The target is the NAD(+)-dependent, decarboxylating 6-phosphogluconate dehydrogenase (gndA) of Haloferax volcanii: MQLGVIGLGRMGRIVVDRVLDAGHEVVAFDLSAEAVAAAADAGAEPADSVADLVDRLGDDKRIWLMVPAGDAVDATLDDLDPHLDGDDVVVDGGNSHFEESVRRAEACSAAYLDCGTSGGPAGAELGFSLMVGGPQWAYDELTPVFDAVATGPDGHGHMGDSGSGHYVKMVHNGVEYALMQAYGEGFELLAEGRYDLDLESVAKTWNNGAVIRSWLLELCEEAFREEGSDLGDVDDHVAGGSTGTWTVQEALEQEVPVPLIYQSLAERFGSRADDRFSRRLANRLRYGFGRHEVARKDD

The starting binder is a 127-residue nanobody: QVQLVETGGGLVQPGGSLRLSCTASGFTFSKYAMNWVRQAPGKGLEWLSLISWSGGSTYYADSVKGRFTISRDNAKNTLYLQMNSLQPDDTAVYFCARTTYKENPFEGYSTYSFDSWGQGTQVTVSS

The site centres on the target's Asp30–Leu31–Ser32 loop, with further contacts around Gly9, Asp48, Pro68 and Asp79. Binder residues Ala33, Leu50, Trp53 and Tyr112 surround target Leu31, while binder Tyr101 and Tyr59 hydrogen-bond to target Asp30 and Asp79, respectively. Numbering is sequential along each chain and follows no antibody scheme.

The structures and the effects of every sequence change are computed, not measured. Each step modifies the best design so far, called the incumbent.

## Step 1: positions 31, 50 and 110

Asparagine in place of Lys31, isoleucine in place of Leu50 and phenylalanine in place of Ser110 are together predicted to disfavor binding. Asn31 and Ile50 preserve the contacts with target Ala33 and Leu31. Phe110 lies against target Met66, Val67 and Pro68, while binder Tyr101 loses its contact with that proline. Packing mostly increases, so the contacts do not explain the loss.

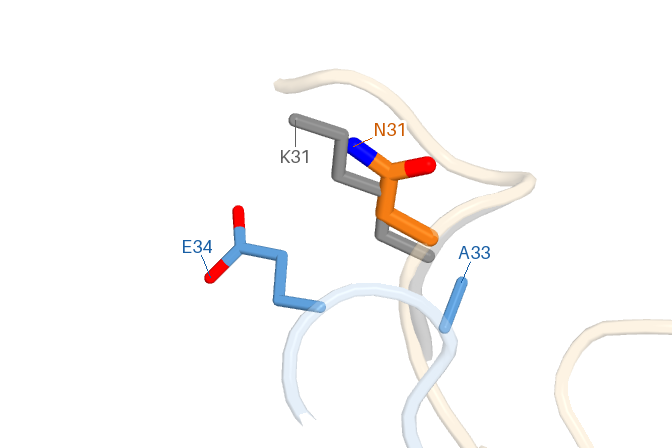
Asparagine (orange) in place of binder Lys31 (gray), with target Ala33 and Glu34 (blue). Dashes in these pictures mark polar contacts in a single prediction; a bond that most other predictions lack is treated as absent in the text.

## Step 2: positions 50, 106 and 107

For the variant with arginine in place of Leu50, tyrosine in place of Phe106 and threonine in place of Glu107, the predicted result is a gain in binding. Tyr106 adds a hydroxyl and hydrogen-bonds to target Glu176, and binder Tyr109 gains a bond to the backbone of target Gly93. These may outweigh Arg50's looser contact with target Leu31 and the lost bond from binder Tyr59 to target Asp79. Position 107 stays peripheral. All three substitutions are carried forward.

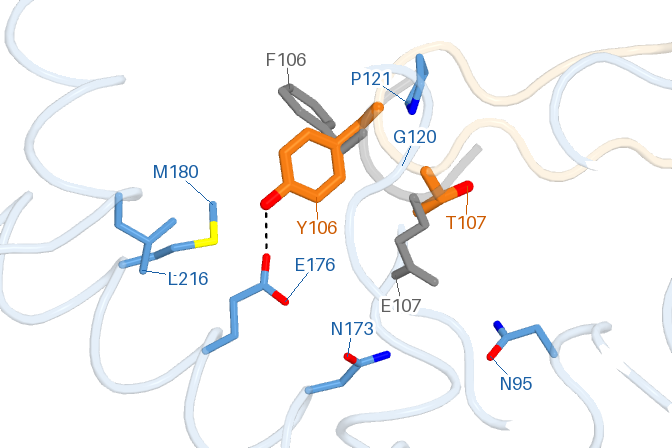
Tyrosine in place of Phe106 and threonine in place of Glu107, with target Gly120, Pro121 and Glu176.

## Step 3: positions 33, 57, 59 and 110

Carrying isoleucine in place of Ala33, asparagine in place of Ser57, tryptophan in place of Tyr59 and histidine in place of Ser110, the binder is predicted to bind far worse than the incumbent. The first three positions previously engaged target Leu31, Val50, Ala75 and Asp79. Larger side chains may collectively crowd this patch, but the variant cannot be placed reliably enough to tell.

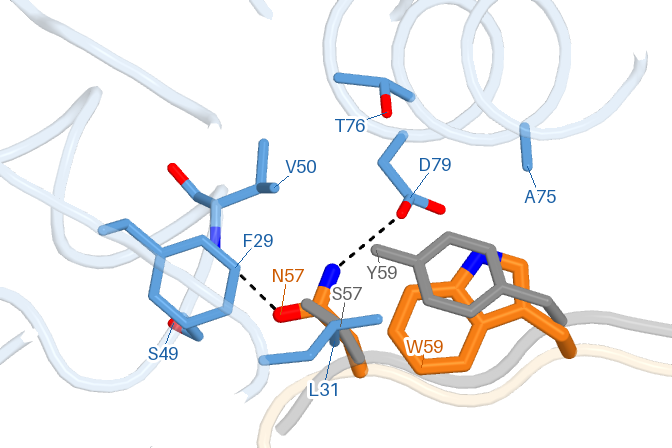
Asparagine in place of Ser57 and tryptophan in place of Tyr59, with target Leu31, Val50, Ala75 and Asp79.

## Step 4: positions 101, 106 and 116

Tryptophan in place of Tyr101, glutamate in place of Tyr106 and tyrosine in place of Ser116 strongly disfavor modelled binding. Trp101 loses the hydrogen bond to target Asp30, Glu106 loses the one to target Glu176, and position 116 remains off the interface. Removing donors to two carboxylates at once may account for the drop.

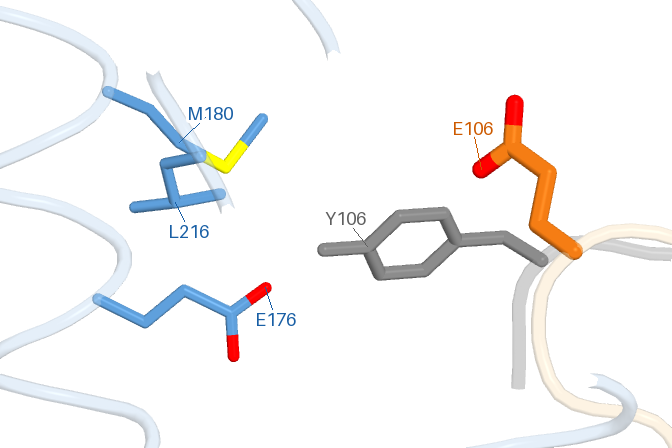
Glutamate in place of Tyr106, with target Glu176, Met180 and Leu216.

## Step 5: positions 106 and 111

With glutamate in place of Tyr106 and tyrosine in place of Thr111, the computed result is a loss of binding relative to the incumbent. Glu106 gives up the bond to target Glu176, and Tyr111, like threonine, only grazes target Pro68. The likely cost is a bond lost with nothing gained, though neither substitution is isolated.

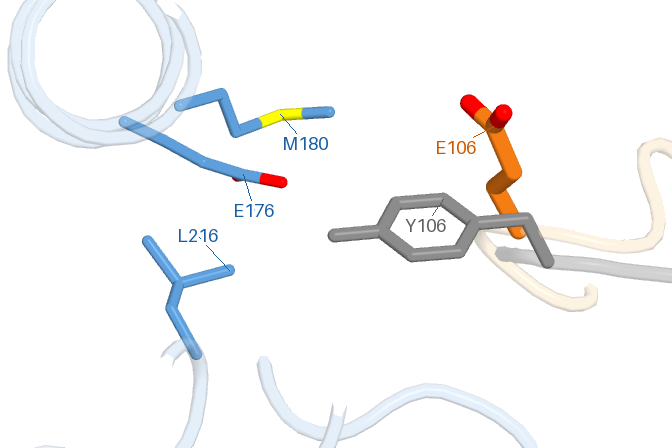
Glutamate in place of Tyr106, shown with target Glu176, Met180 and Leu216.

## Step 6: positions 53, 54, 101 and 105

Carrying lysine in place of both Trp53 and Ser54, aspartate in place of Tyr101 and methionine in place of Pro105, the binder is expected to bind far worse. No dependable arrangement of the complex emerges. Trp53 previously covered target Leu31 through Ala33, and Ser54 bonded to the backbone of target Asp48. Losing these anchors is a plausible cause, as is repulsion between Asp101 and target Asp30.

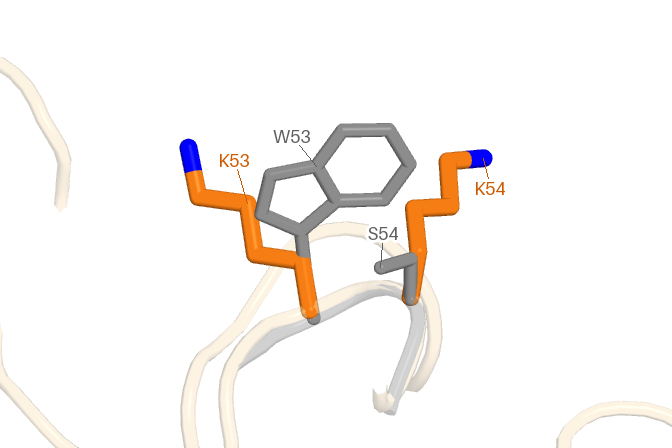
Lysines in place of Trp53 and Ser54, with the old binder laid onto the new pose and no target residue close enough to draw.

## Step 7: position 106

Tryptophan in place of Tyr106 has a neutral influence on predicted binding. The indole keeps the hydrogen bond to target Glu176 and adds packing against target Met180, Leu216 and Leu219. This extra contact brings no evident benefit, and the incumbent stands.

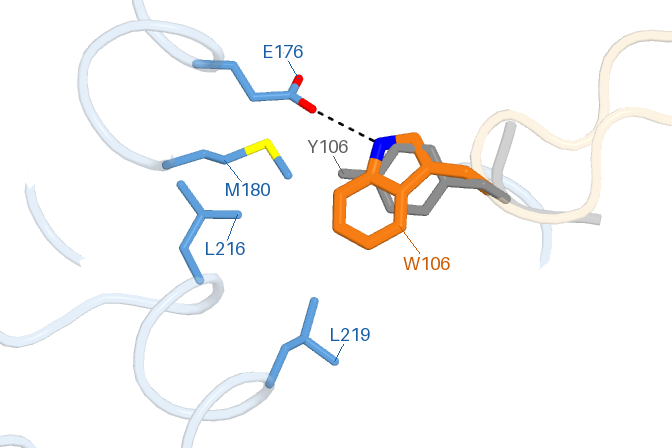
Tryptophan in place of Tyr106, with target Glu176, Met180, Leu216 and Leu219.

## Step 8: positions 50, 106, 110 and 113

For leucine in place of Arg50, glutamate in place of Tyr106, isoleucine in place of Ser110 and threonine in place of Ser113, the predicted result is a gain over the incumbent. Leu50 restores packing against target Leu31, Ile110 meets target Gly9 and Pro68, and binder Tyr59 regains its bond to target Asp79. Thr113 makes no lasting contact. Glu106 again forfeits the bond to target Glu176, so the gains elsewhere probably compensate. All four substitutions are kept.

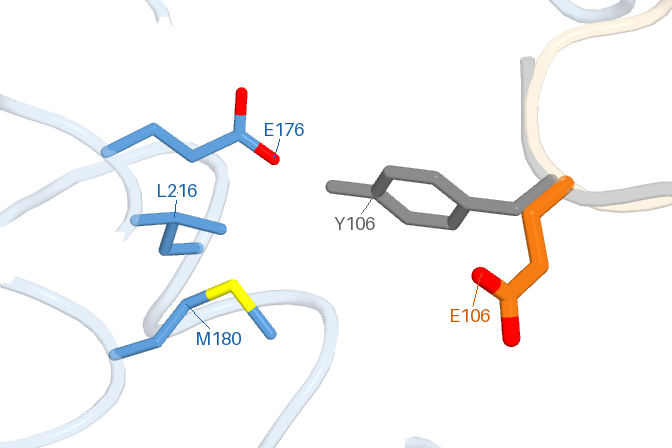
Glutamate in place of Tyr106, alongside target Glu176, Met180 and Leu216.

## Step 9: positions 30, 31 and 109

Carrying tyrosine in place of both Ser30 and Lys31, and tryptophan in place of Tyr109, the binder is predicted to bind worse. Tyr30 remains marginal, and Tyr31 keeps the backbone bond to target Ala33 but not the packing. Trp109 still rests against target Met11, Met66, Gly94 and Asn95, yet loses the bond to the target's Gly93 backbone. The hydroxyl of Tyr109 may therefore matter, although it is not tested alone.

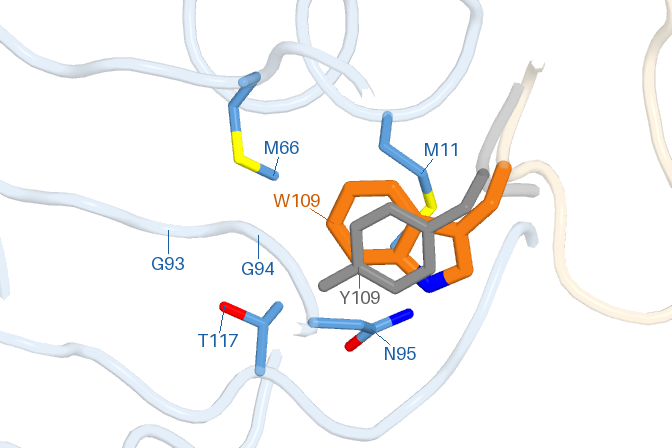
Tryptophan in place of Tyr109, with target Met11, Met66, Gly93, Gly94 and Asn95.

## Step 10: positions 31, 110 and 116

Tyrosine in place of Lys31, with valine in place of both Ile110 and Ser116, leaves computed binding about unchanged. Tyr31 adds contact with target Glu34, while the shorter Val110 keeps target Pro68 but loses Gly9. Val116 lies outside the interface. These small changes may cancel, and none is retained.

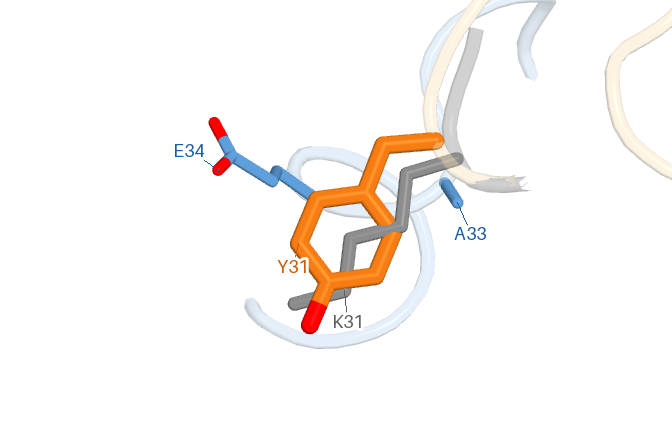
Tyrosine in place of Lys31, with target Ala33 and Glu34.

## Step 11: positions 59, 110 and 116

With tryptophan in place of Tyr59 and valine in place of both Ile110 and Ser116, the predicted result is parity with the incumbent. Trp59 adds packing against target Leu31 and a bond to the backbone of target Ala75. In an apparent trade, binder Leu50 loses its packing, and binder Ser57 and Tyr101 lose their bonds to target Asp79 and Asp30. The incumbent is unchanged.

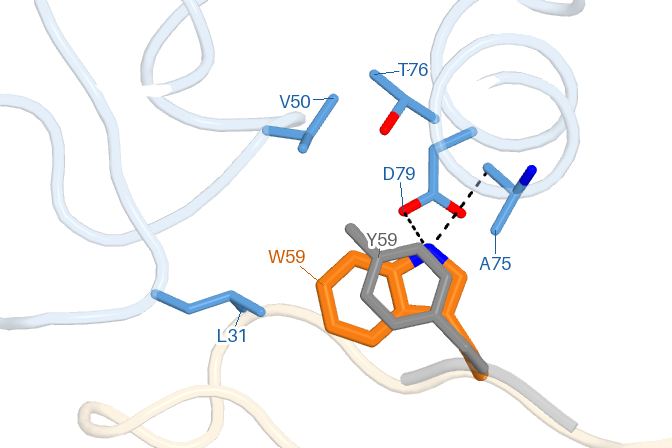
Tryptophan in place of Tyr59, with target Leu31, Ala75 and Asp79.

## Step 12: positions 99, 106, 110 and 116

Carrying leucine in place of Thr99, tryptophan in place of Glu106, arginine in place of Ile110 and valine in place of Ser116, the binder is predicted to bind slightly better. Leu99 joins the nonpolar cluster around target Leu31. Trp106 recovers the bond to target Glu176 and reaches Leu216 and Leu219. Arg110 exchanges packing against target Pro68 for a salt bridge to target Asp30, while Val116 makes no stable contact. The small gain cannot be assigned to one substitution, and all four are carried forward.

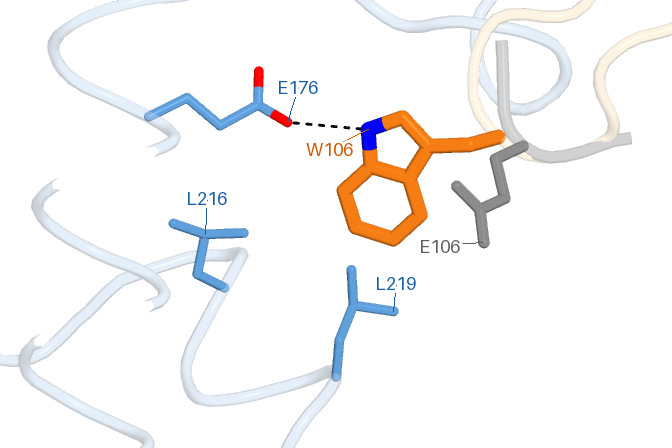
Tryptophan in place of Glu106, with target Glu176, Leu216 and Leu219.

## Step 13: positions 57 and 101

Lysine in place of Ser57 and valine in place of Tyr101 strongly disfavor predicted binding. Ser57 previously bonded to target Val50 and Asp79, and Tyr101 to target Asp30. Lysine may be too long for the serine's niche, and valine has no side-chain donor. The variant's placement is too uncertain to confirm either explanation.

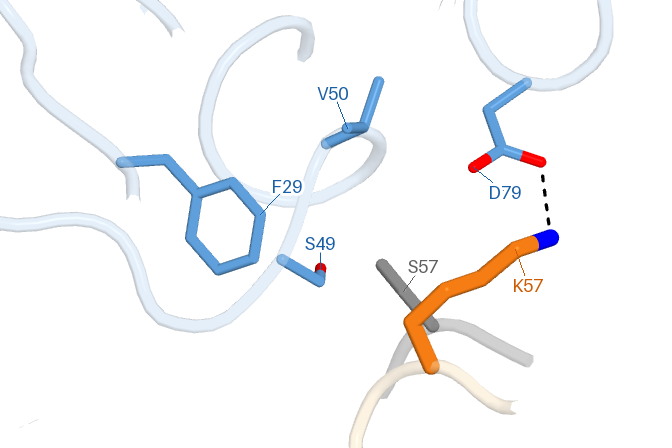
Lysine in place of Ser57, with target Phe29, Ser49, Val50 and Asp79.

## Step 14: positions 59, 101 and 116

For tryptophan in place of Tyr59, phenylalanine in place of Tyr101 and tyrosine in place of Val116, modelled binding is on a par with the incumbent. Trp59 again gains contacts as binder Leu50 and Ser57 lose some, and Tyr116 stays clear of the target. Phe101 loses the bond to target Asp30, which suggests that bond is dispensable in this setting. None of the substitutions is kept.

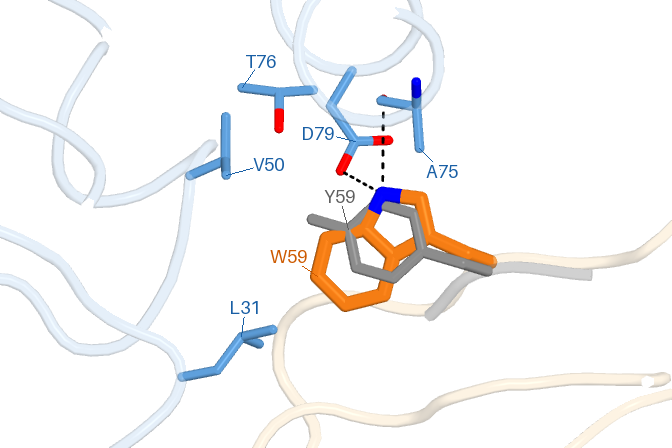
Tryptophan in place of Tyr59, with target Leu31, Val50, Ala75 and Asp79.

## The resulting design

The best design comes from step 12 and is predicted to bind far better than the starting nanobody: QVQLVETGGGLVQPGGSLRLSCTASGFTFSKYAMNWVRQAPGKGLEWLSLISWSGGSTYYADSVKGRFTISRDNAKNTLYLQMNSLQPDDTAVYFCARLTYKENPWTGYRTYTFDVWGQGTQVTVSS

Its interface is modelled with confidence, and it differs from the start by Leu99, Trp106, Thr107, Arg110, Thr113 and Val116.

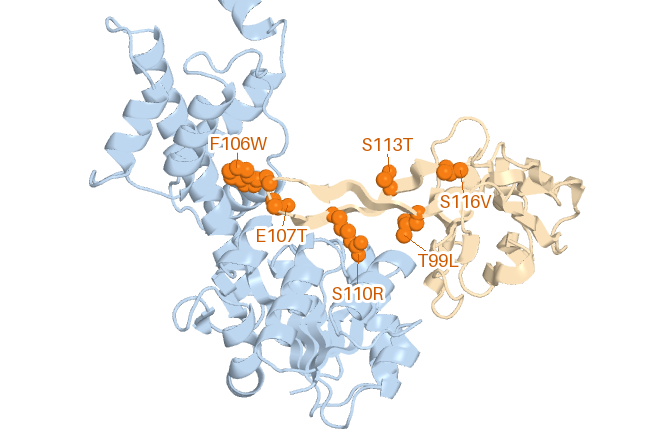
The final complex, with the target pale blue, the binder pale orange and side chains that differ from the start as orange spheres.

The predictions favor a binder that encloses target Leu31 with nonpolar and aromatic side chains, here Ala33, Leu50, Trp53, Leu99 and Tyr112. Around this core, they favor donors facing the target's acids: binder Ser57 and Tyr59 for Asp79, binder Tyr101 and Arg110 for Asp30, and tyrosine or tryptophan at binder position 106 for Glu176. Binder Ser54 and Tyr109 bond to the target backbone, and binder Glu103 pairs with target Arg10.

Extra bulk at binder positions 31 and 59 shows no clear predicted benefit. The changes to avoid are larger residues at 57, lysines at 53 and 54, and tryptophan, aspartate or valine at 101. Each appears only in variants with large predicted losses, though always alongside other substitutions.